# Side-chain recognition in a minibinder for FAD synthase

The starting design is a 73-residue, four-helix minibinder modelled against FAD synthase.

Target sequence: MTRVMASGVFDIIHPGHISYLSQAKSYGDELVVVVASDDTVRREKHEPITPDYMRAKIVEALKPVDRAIIGHSTGSIFDVVREIGPDVIVLGFDQHFDEGKLKKDLKDNGLGDIRVVRATETADDLNATRRIVEKIRRMGGTS

Starting binder: SEREEKQAAILFNQAAILAEYTKPEKEDLLIELIEEFYELIKNNEKLAEKYGFDSGITEEELKEMFLKVVRSN

The binder's first helix lays Q14, I17 and Y21 across a largely nonpolar target surface that includes I12, I13, P15, I18 and I132. In the following loop, binder K23 hydrogen-bonds to the target backbone at E60, A61 and V65. Helix 2 brings L29 against target K57 and I58, while helix 4 sets M65, F66 and V69 around target I136.

All structures and binding effects here are computational predictions that only experiments could confirm. Each candidate is compared with the baseline, the best design up to that point.

## Q14L and K68N

With Q14L and K68N, predicted affinity rises. In helix 1, leucine trades glutamine's contacts with target I12 and I13, including a hydrogen bond, for nonpolar contact with target I58. Binder N13 now bonds to the target I13 backbone instead. In helix 4, N68 still meets target M139 but loses lysine's bond to target S143. Both edits enter the baseline.

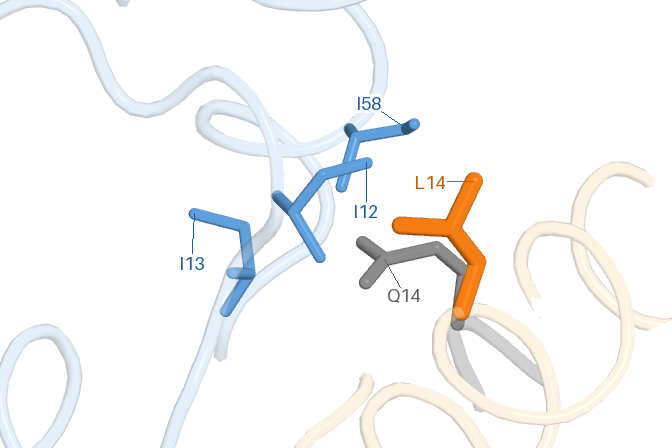
Q14L near target I12, I13 and I58, with the old side chain gray, the new one orange and target residues blue. The close-ups each come from a single predicted structure, whose polar contacts are dashed; some don't hold up in repeat predictions, and the text doesn't count them.

## K26F and V69Q

The candidate carrying K26F and V69Q is predicted to bind far more weakly. Loop residue F26 adds contact with target E60, but Q69 only grazes target K135 and M139 and leaves I136, as does binder M65. A polar amide probably suits valine's nonpolar site poorly.

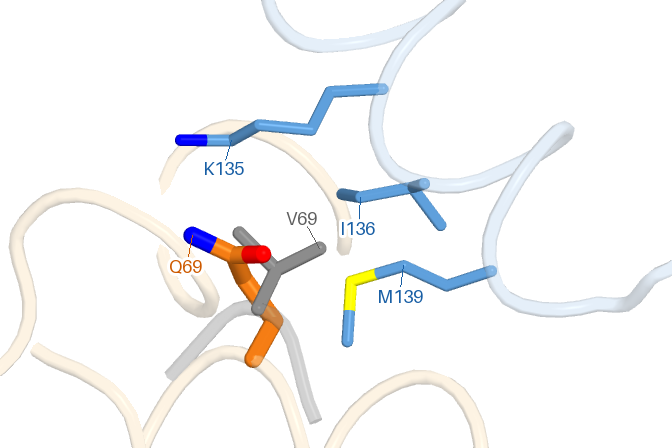
V69Q beside target K135, I136 and M139.

## I17V and K26D

Predicted affinity falls sharply with I17V and K26D. One carbon shorter, V17 retains target I13 but no longer reaches H14 or P15. D26 still touches target A61, though its negative charge may be unwelcome near target E60. Either edit could be responsible.

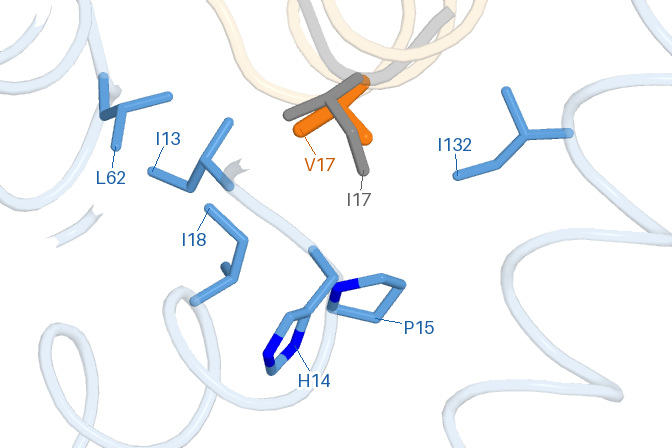
I17V among target I13, H14, P15, I18, L62 and I132.

## I17V and M65A

Pairing I17V with M65A underperforms badly in silico. V17 reaches target I18 but again misses H14 and P15. Where methionine spans target I136, R137, M139 and G140, alanine keeps only M139. Trimming both side chains likely leaves the interface underfilled.

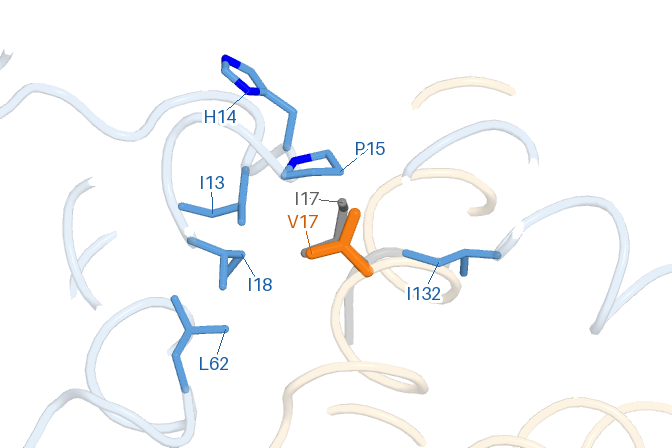
I17V with target I13, H14, P15, I18, L62 and I132.

## N68I and V69M

N68I and V69M bring a large fall in predicted affinity. Both positions keep their target partners, yet binder M65 loses target I136 and R137, and binder N13 loses its hydrogen bond. The added bulk may nudge helix 4 out of its close fit.

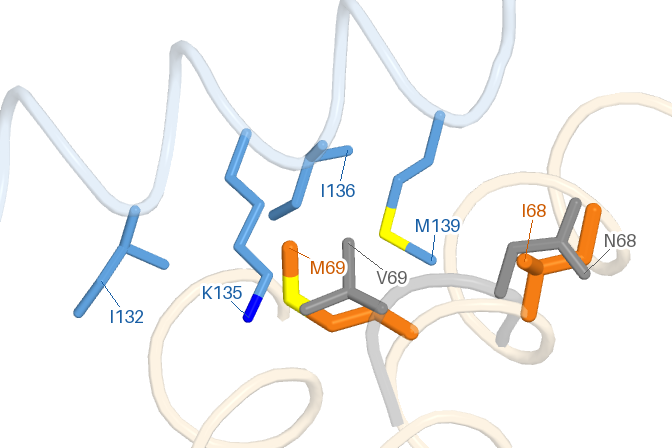
V69M and N68I facing target I132, K135, I136 and M139.

## I10M and L14F

With I10M and L14F, binding is predicted to be much weaker. Position 10 in helix 1 loses its hold on target I12, and F14 turns from target I58 to I12. The whole binder shifts, perhaps because the ring cannot occupy leucine's space.

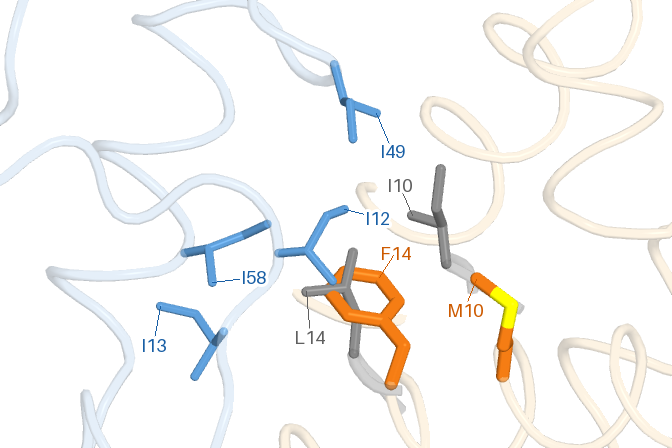
L14F and I10M near target I12, I13, I49 and I58.

## Y21H and M65L

The Y21H and M65L candidate underperforms by a wide margin in silico. Histidine preserves the backbone bond to target K63 and contact with I18, but lacks tyrosine's reach to target I132. Leucine gives up target I136 and R137. Both replacements seem too short for their sites.

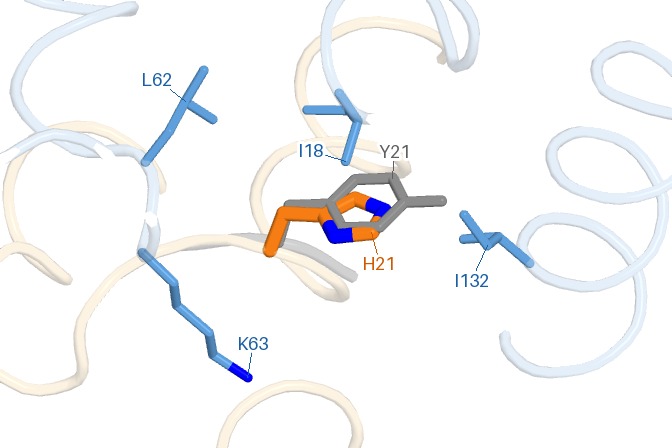
Y21H beside target I18, L62, K63 and I132.

## L14A and L29M

Predicted affinity drops steeply with L14A and L29M. Alanine only brushes target I58, and binder I10 parts from target I12. M29 keeps leucine's partners and adds target A61, apparently too little to offset the looser packing of helix 1.

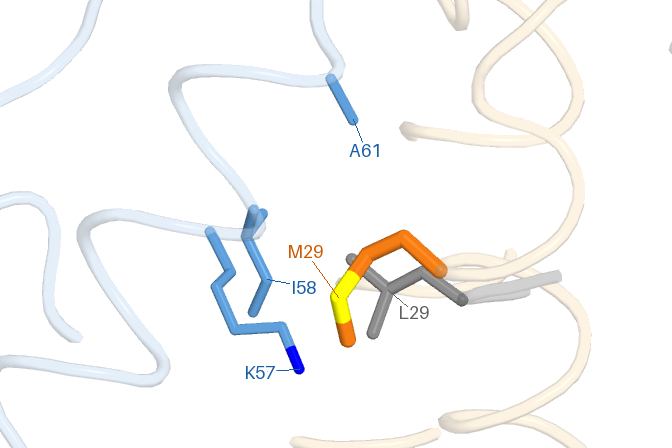
L29M against target K57, I58 and A61.

## K23H and L29A

The candidate with K23H and L29A is predicted to bind more weakly. H23 keeps the main-chain bond to target A61 but loses those to target E60 and V65, which plausibly need lysine's long, amine-tipped chain. A29, though smaller than leucine, still meets target K57 and I58.

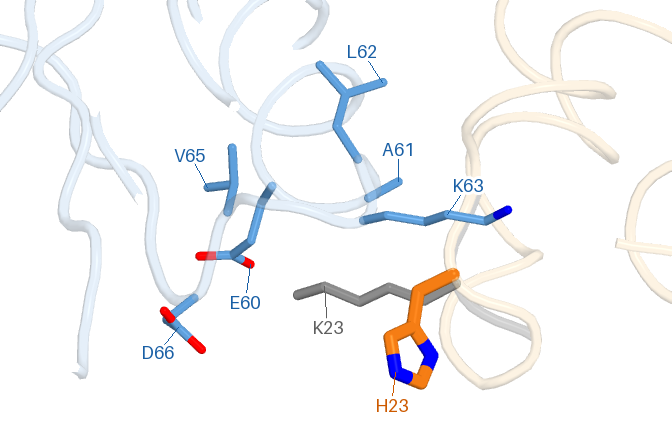
K23H alongside target E60, A61, L62, K63, V65 and D66.

## N13A and T22S

Together, N13A and T22S outperform the baseline in silico. Each removes a hydrogen bond to the target backbone, at I13 and A61 respectively. A13 merely skims target I12, and loop residue S22 skims target A61 to K63. The contacts do not explain the gain. Both edits are carried forward.

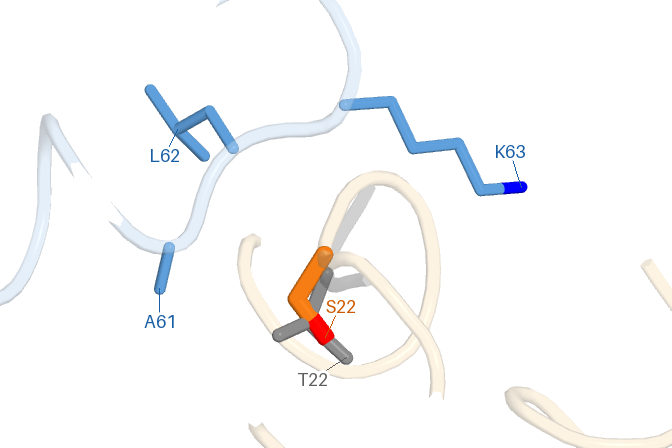
T22S near target A61, L62 and K63.

## L29R and Y51F

L29R with Y51F is predicted to bind far more weakly. Arginine abandons target I58 and brings positive charge near target K57, a likely mismatch. In helix 3, position 51 exchanges its backbone bond to target R137 for contact with target I12 and I49, and the binder settles differently.

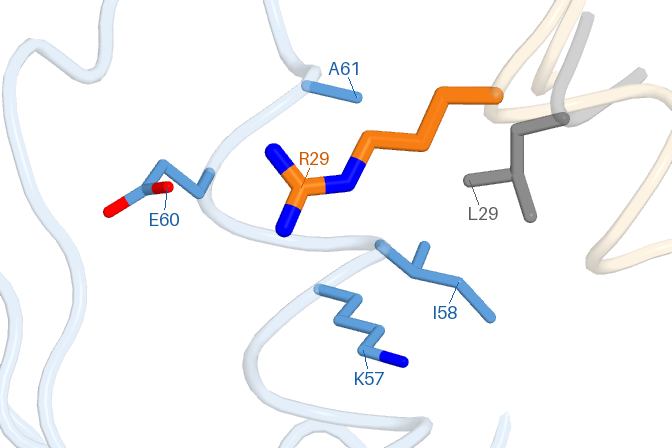
L29R near target K57, I58, E60 and A61.

## K26P and N68S

Predicted affinity falls with K26P and N68S. Proline loses lysine's contact with target A61, and the salt bridge from binder E32 to target K57 disappears. Since serine still meets target M139, a stiffened loop may be the greater problem.

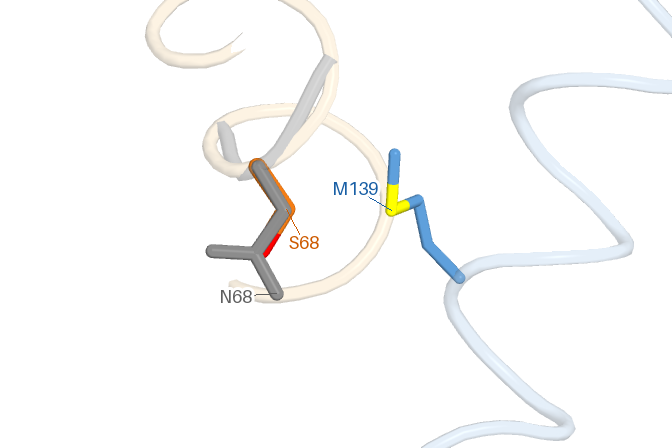
N68S beside target M139.

## I17Y and K23A

The I17Y and K23A candidate underperforms severely in silico. Tyrosine hydrogen-bonds to target T129 and reaches I132, but leaves H14, while binder Y21 loses target I132. Alanine cannot supply lysine's bonds to target E60 and V65. Binder K26 takes these over, apparently without making up for the losses.

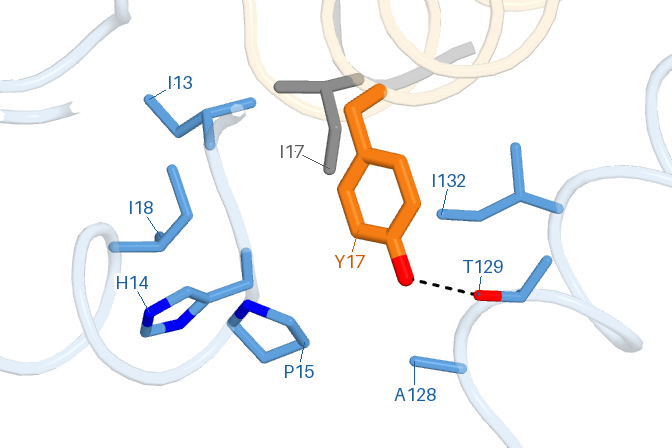
I17Y among target I13, H14, P15, I18, T129 and I132.

## L14I and A16V

With L14I and A16V, the design is predicted to bind more tightly. Isoleucine keeps leucine's contact with target I58. Where alanine scarcely reaches the target, V16 nestles against its I132, V133 and I136. Nearby in helix 1, I17 gains target I18 and A19 gains target I136. Filling this nonpolar gap is a plausible cause, although neither edit is tested alone. Both join the baseline.

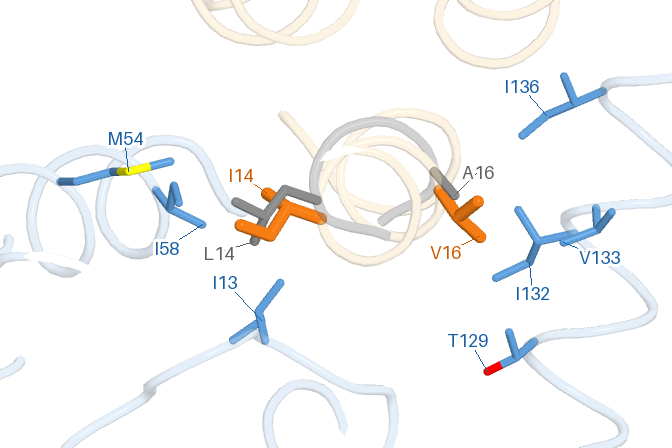
L14I and A16V with target I13, I58, I132, V133 and I136.

## E32T and S72T

E32T and S72T leave predicted affinity essentially unchanged. In helix 2, threonine drops what is by now a faint contact with target K57. In helix 4, either side chain at 72 only grazes target M139. Both positions appear peripheral, and the baseline stands.

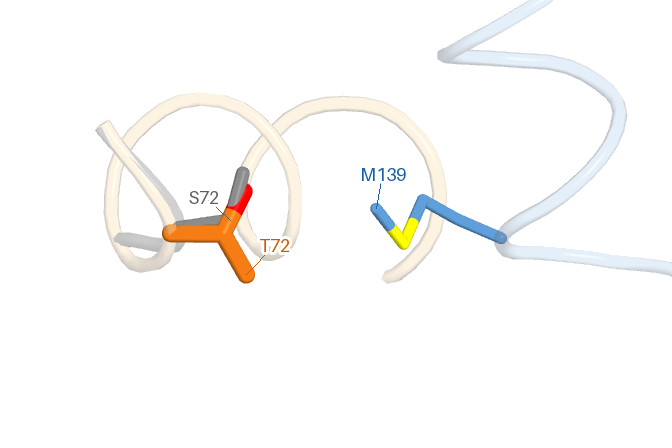
S72T near target M139.

## V16W and M65I

Predicted affinity falls steeply with V16W and M65I. Tryptophan lies against target I132 and K135, forfeiting V133 and I136, and is probably too large for valine's niche. Isoleucine at 65 holds none of methionine's contacts.

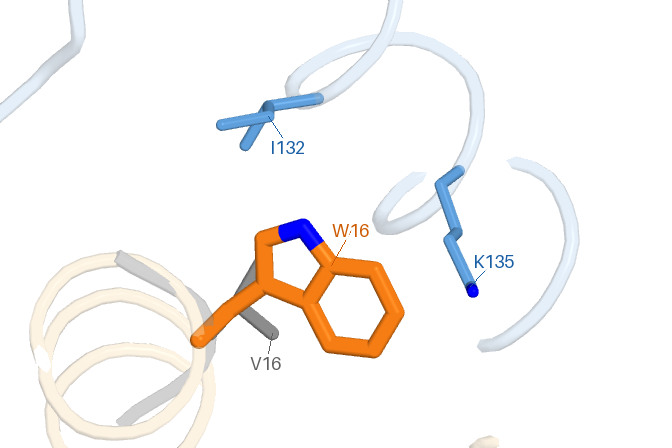
V16W by target I132 and K135, with the old binder laid onto the new pose.

## L29F and N68Q

The L29F and N68Q candidate roughly matches the baseline in silico. Phenylalanine covers target K57 and I58 as leucine does. Q68 adds a bond to the target K135 backbone, while binder A19 and V69 lose target I136 and M139 respectively. Gains and losses may cancel, and neither edit is kept.

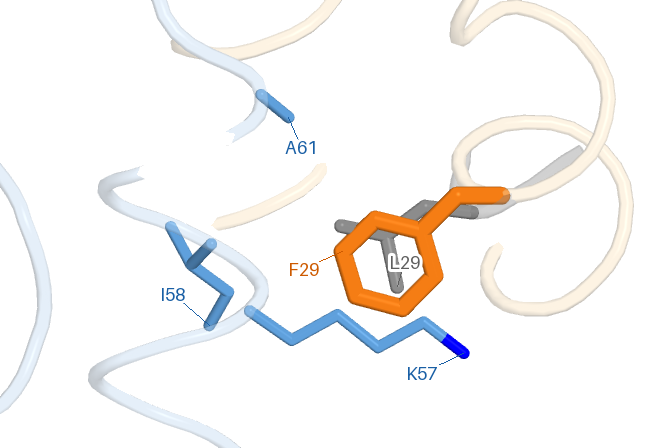
L29F against target K57, I58 and A61.

## Y51F and F66E

With Y51F and F66E, the design is predicted to bind much more weakly. F51 loses the backbone bond to target R137 and only brushes M139. E66 gives up phenylalanine's contact with target I136, and helix 1 loses contacts too. A charge likely disrupts this shared hydrophobic cluster.

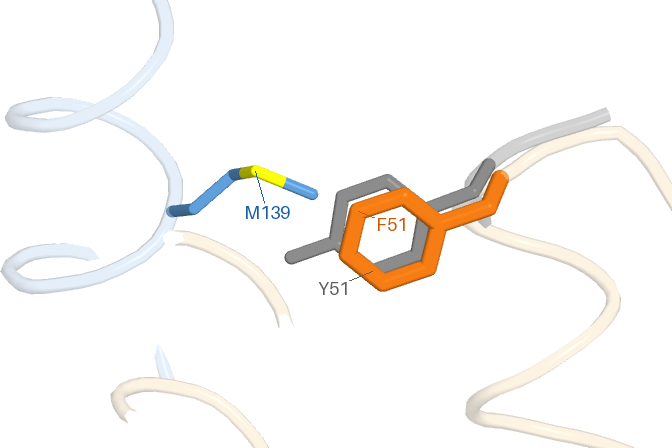
Y51F near target M139, with the old binder laid onto the new pose.

## The resulting design

The best design overall is the baseline formed by L14I and A16V. It differs from the start by N13A, Q14I, A16V, T22S and K68N, and is predicted to bind far more tightly.

Final binder: SEREEKQAAILFAIAVILAEYSKPEKEDLLIELIEEFYELIKNNEKLAEKYGFDSGITEEELKEMFLNVVRSN

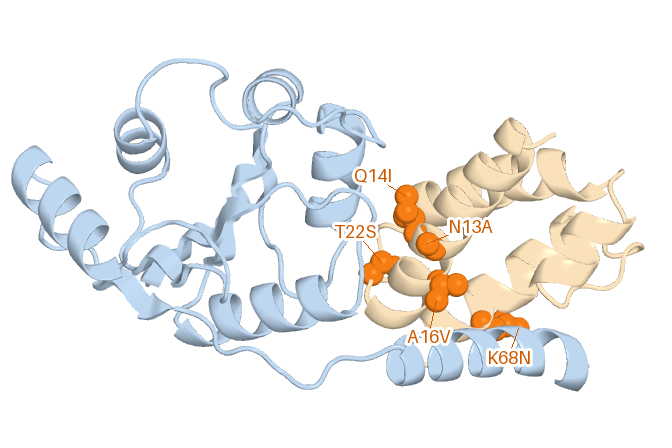
The final complex, target pale blue and binder pale orange, with side chains that differ from the start as orange spheres.

## What the target asks of a binder

The predictions favor closely fitted nonpolar side chains on helix 1: isoleucine or leucine at 14 for target I58, valine at 16 for target I132, V133 and I136, isoleucine at 17 for target I13 to P15 and I18, and tyrosine at 21. They also favor retaining binder M65, F66 and V69 around target I136, binder Y51, and the loop lysines, with K23 bonding to the target backbone. Position 29 appears to accept leucine or phenylalanine, small residues serve at 13 and 22, and 32 and 72 seem tolerant.

Because the edits come in pairs, these preferences are inferences. They argue against shortening binder residues 17, 21, 23 or 65, forcing large rings into 14, 16 or 17, and placing polar or charged groups at 29, 66 or 69.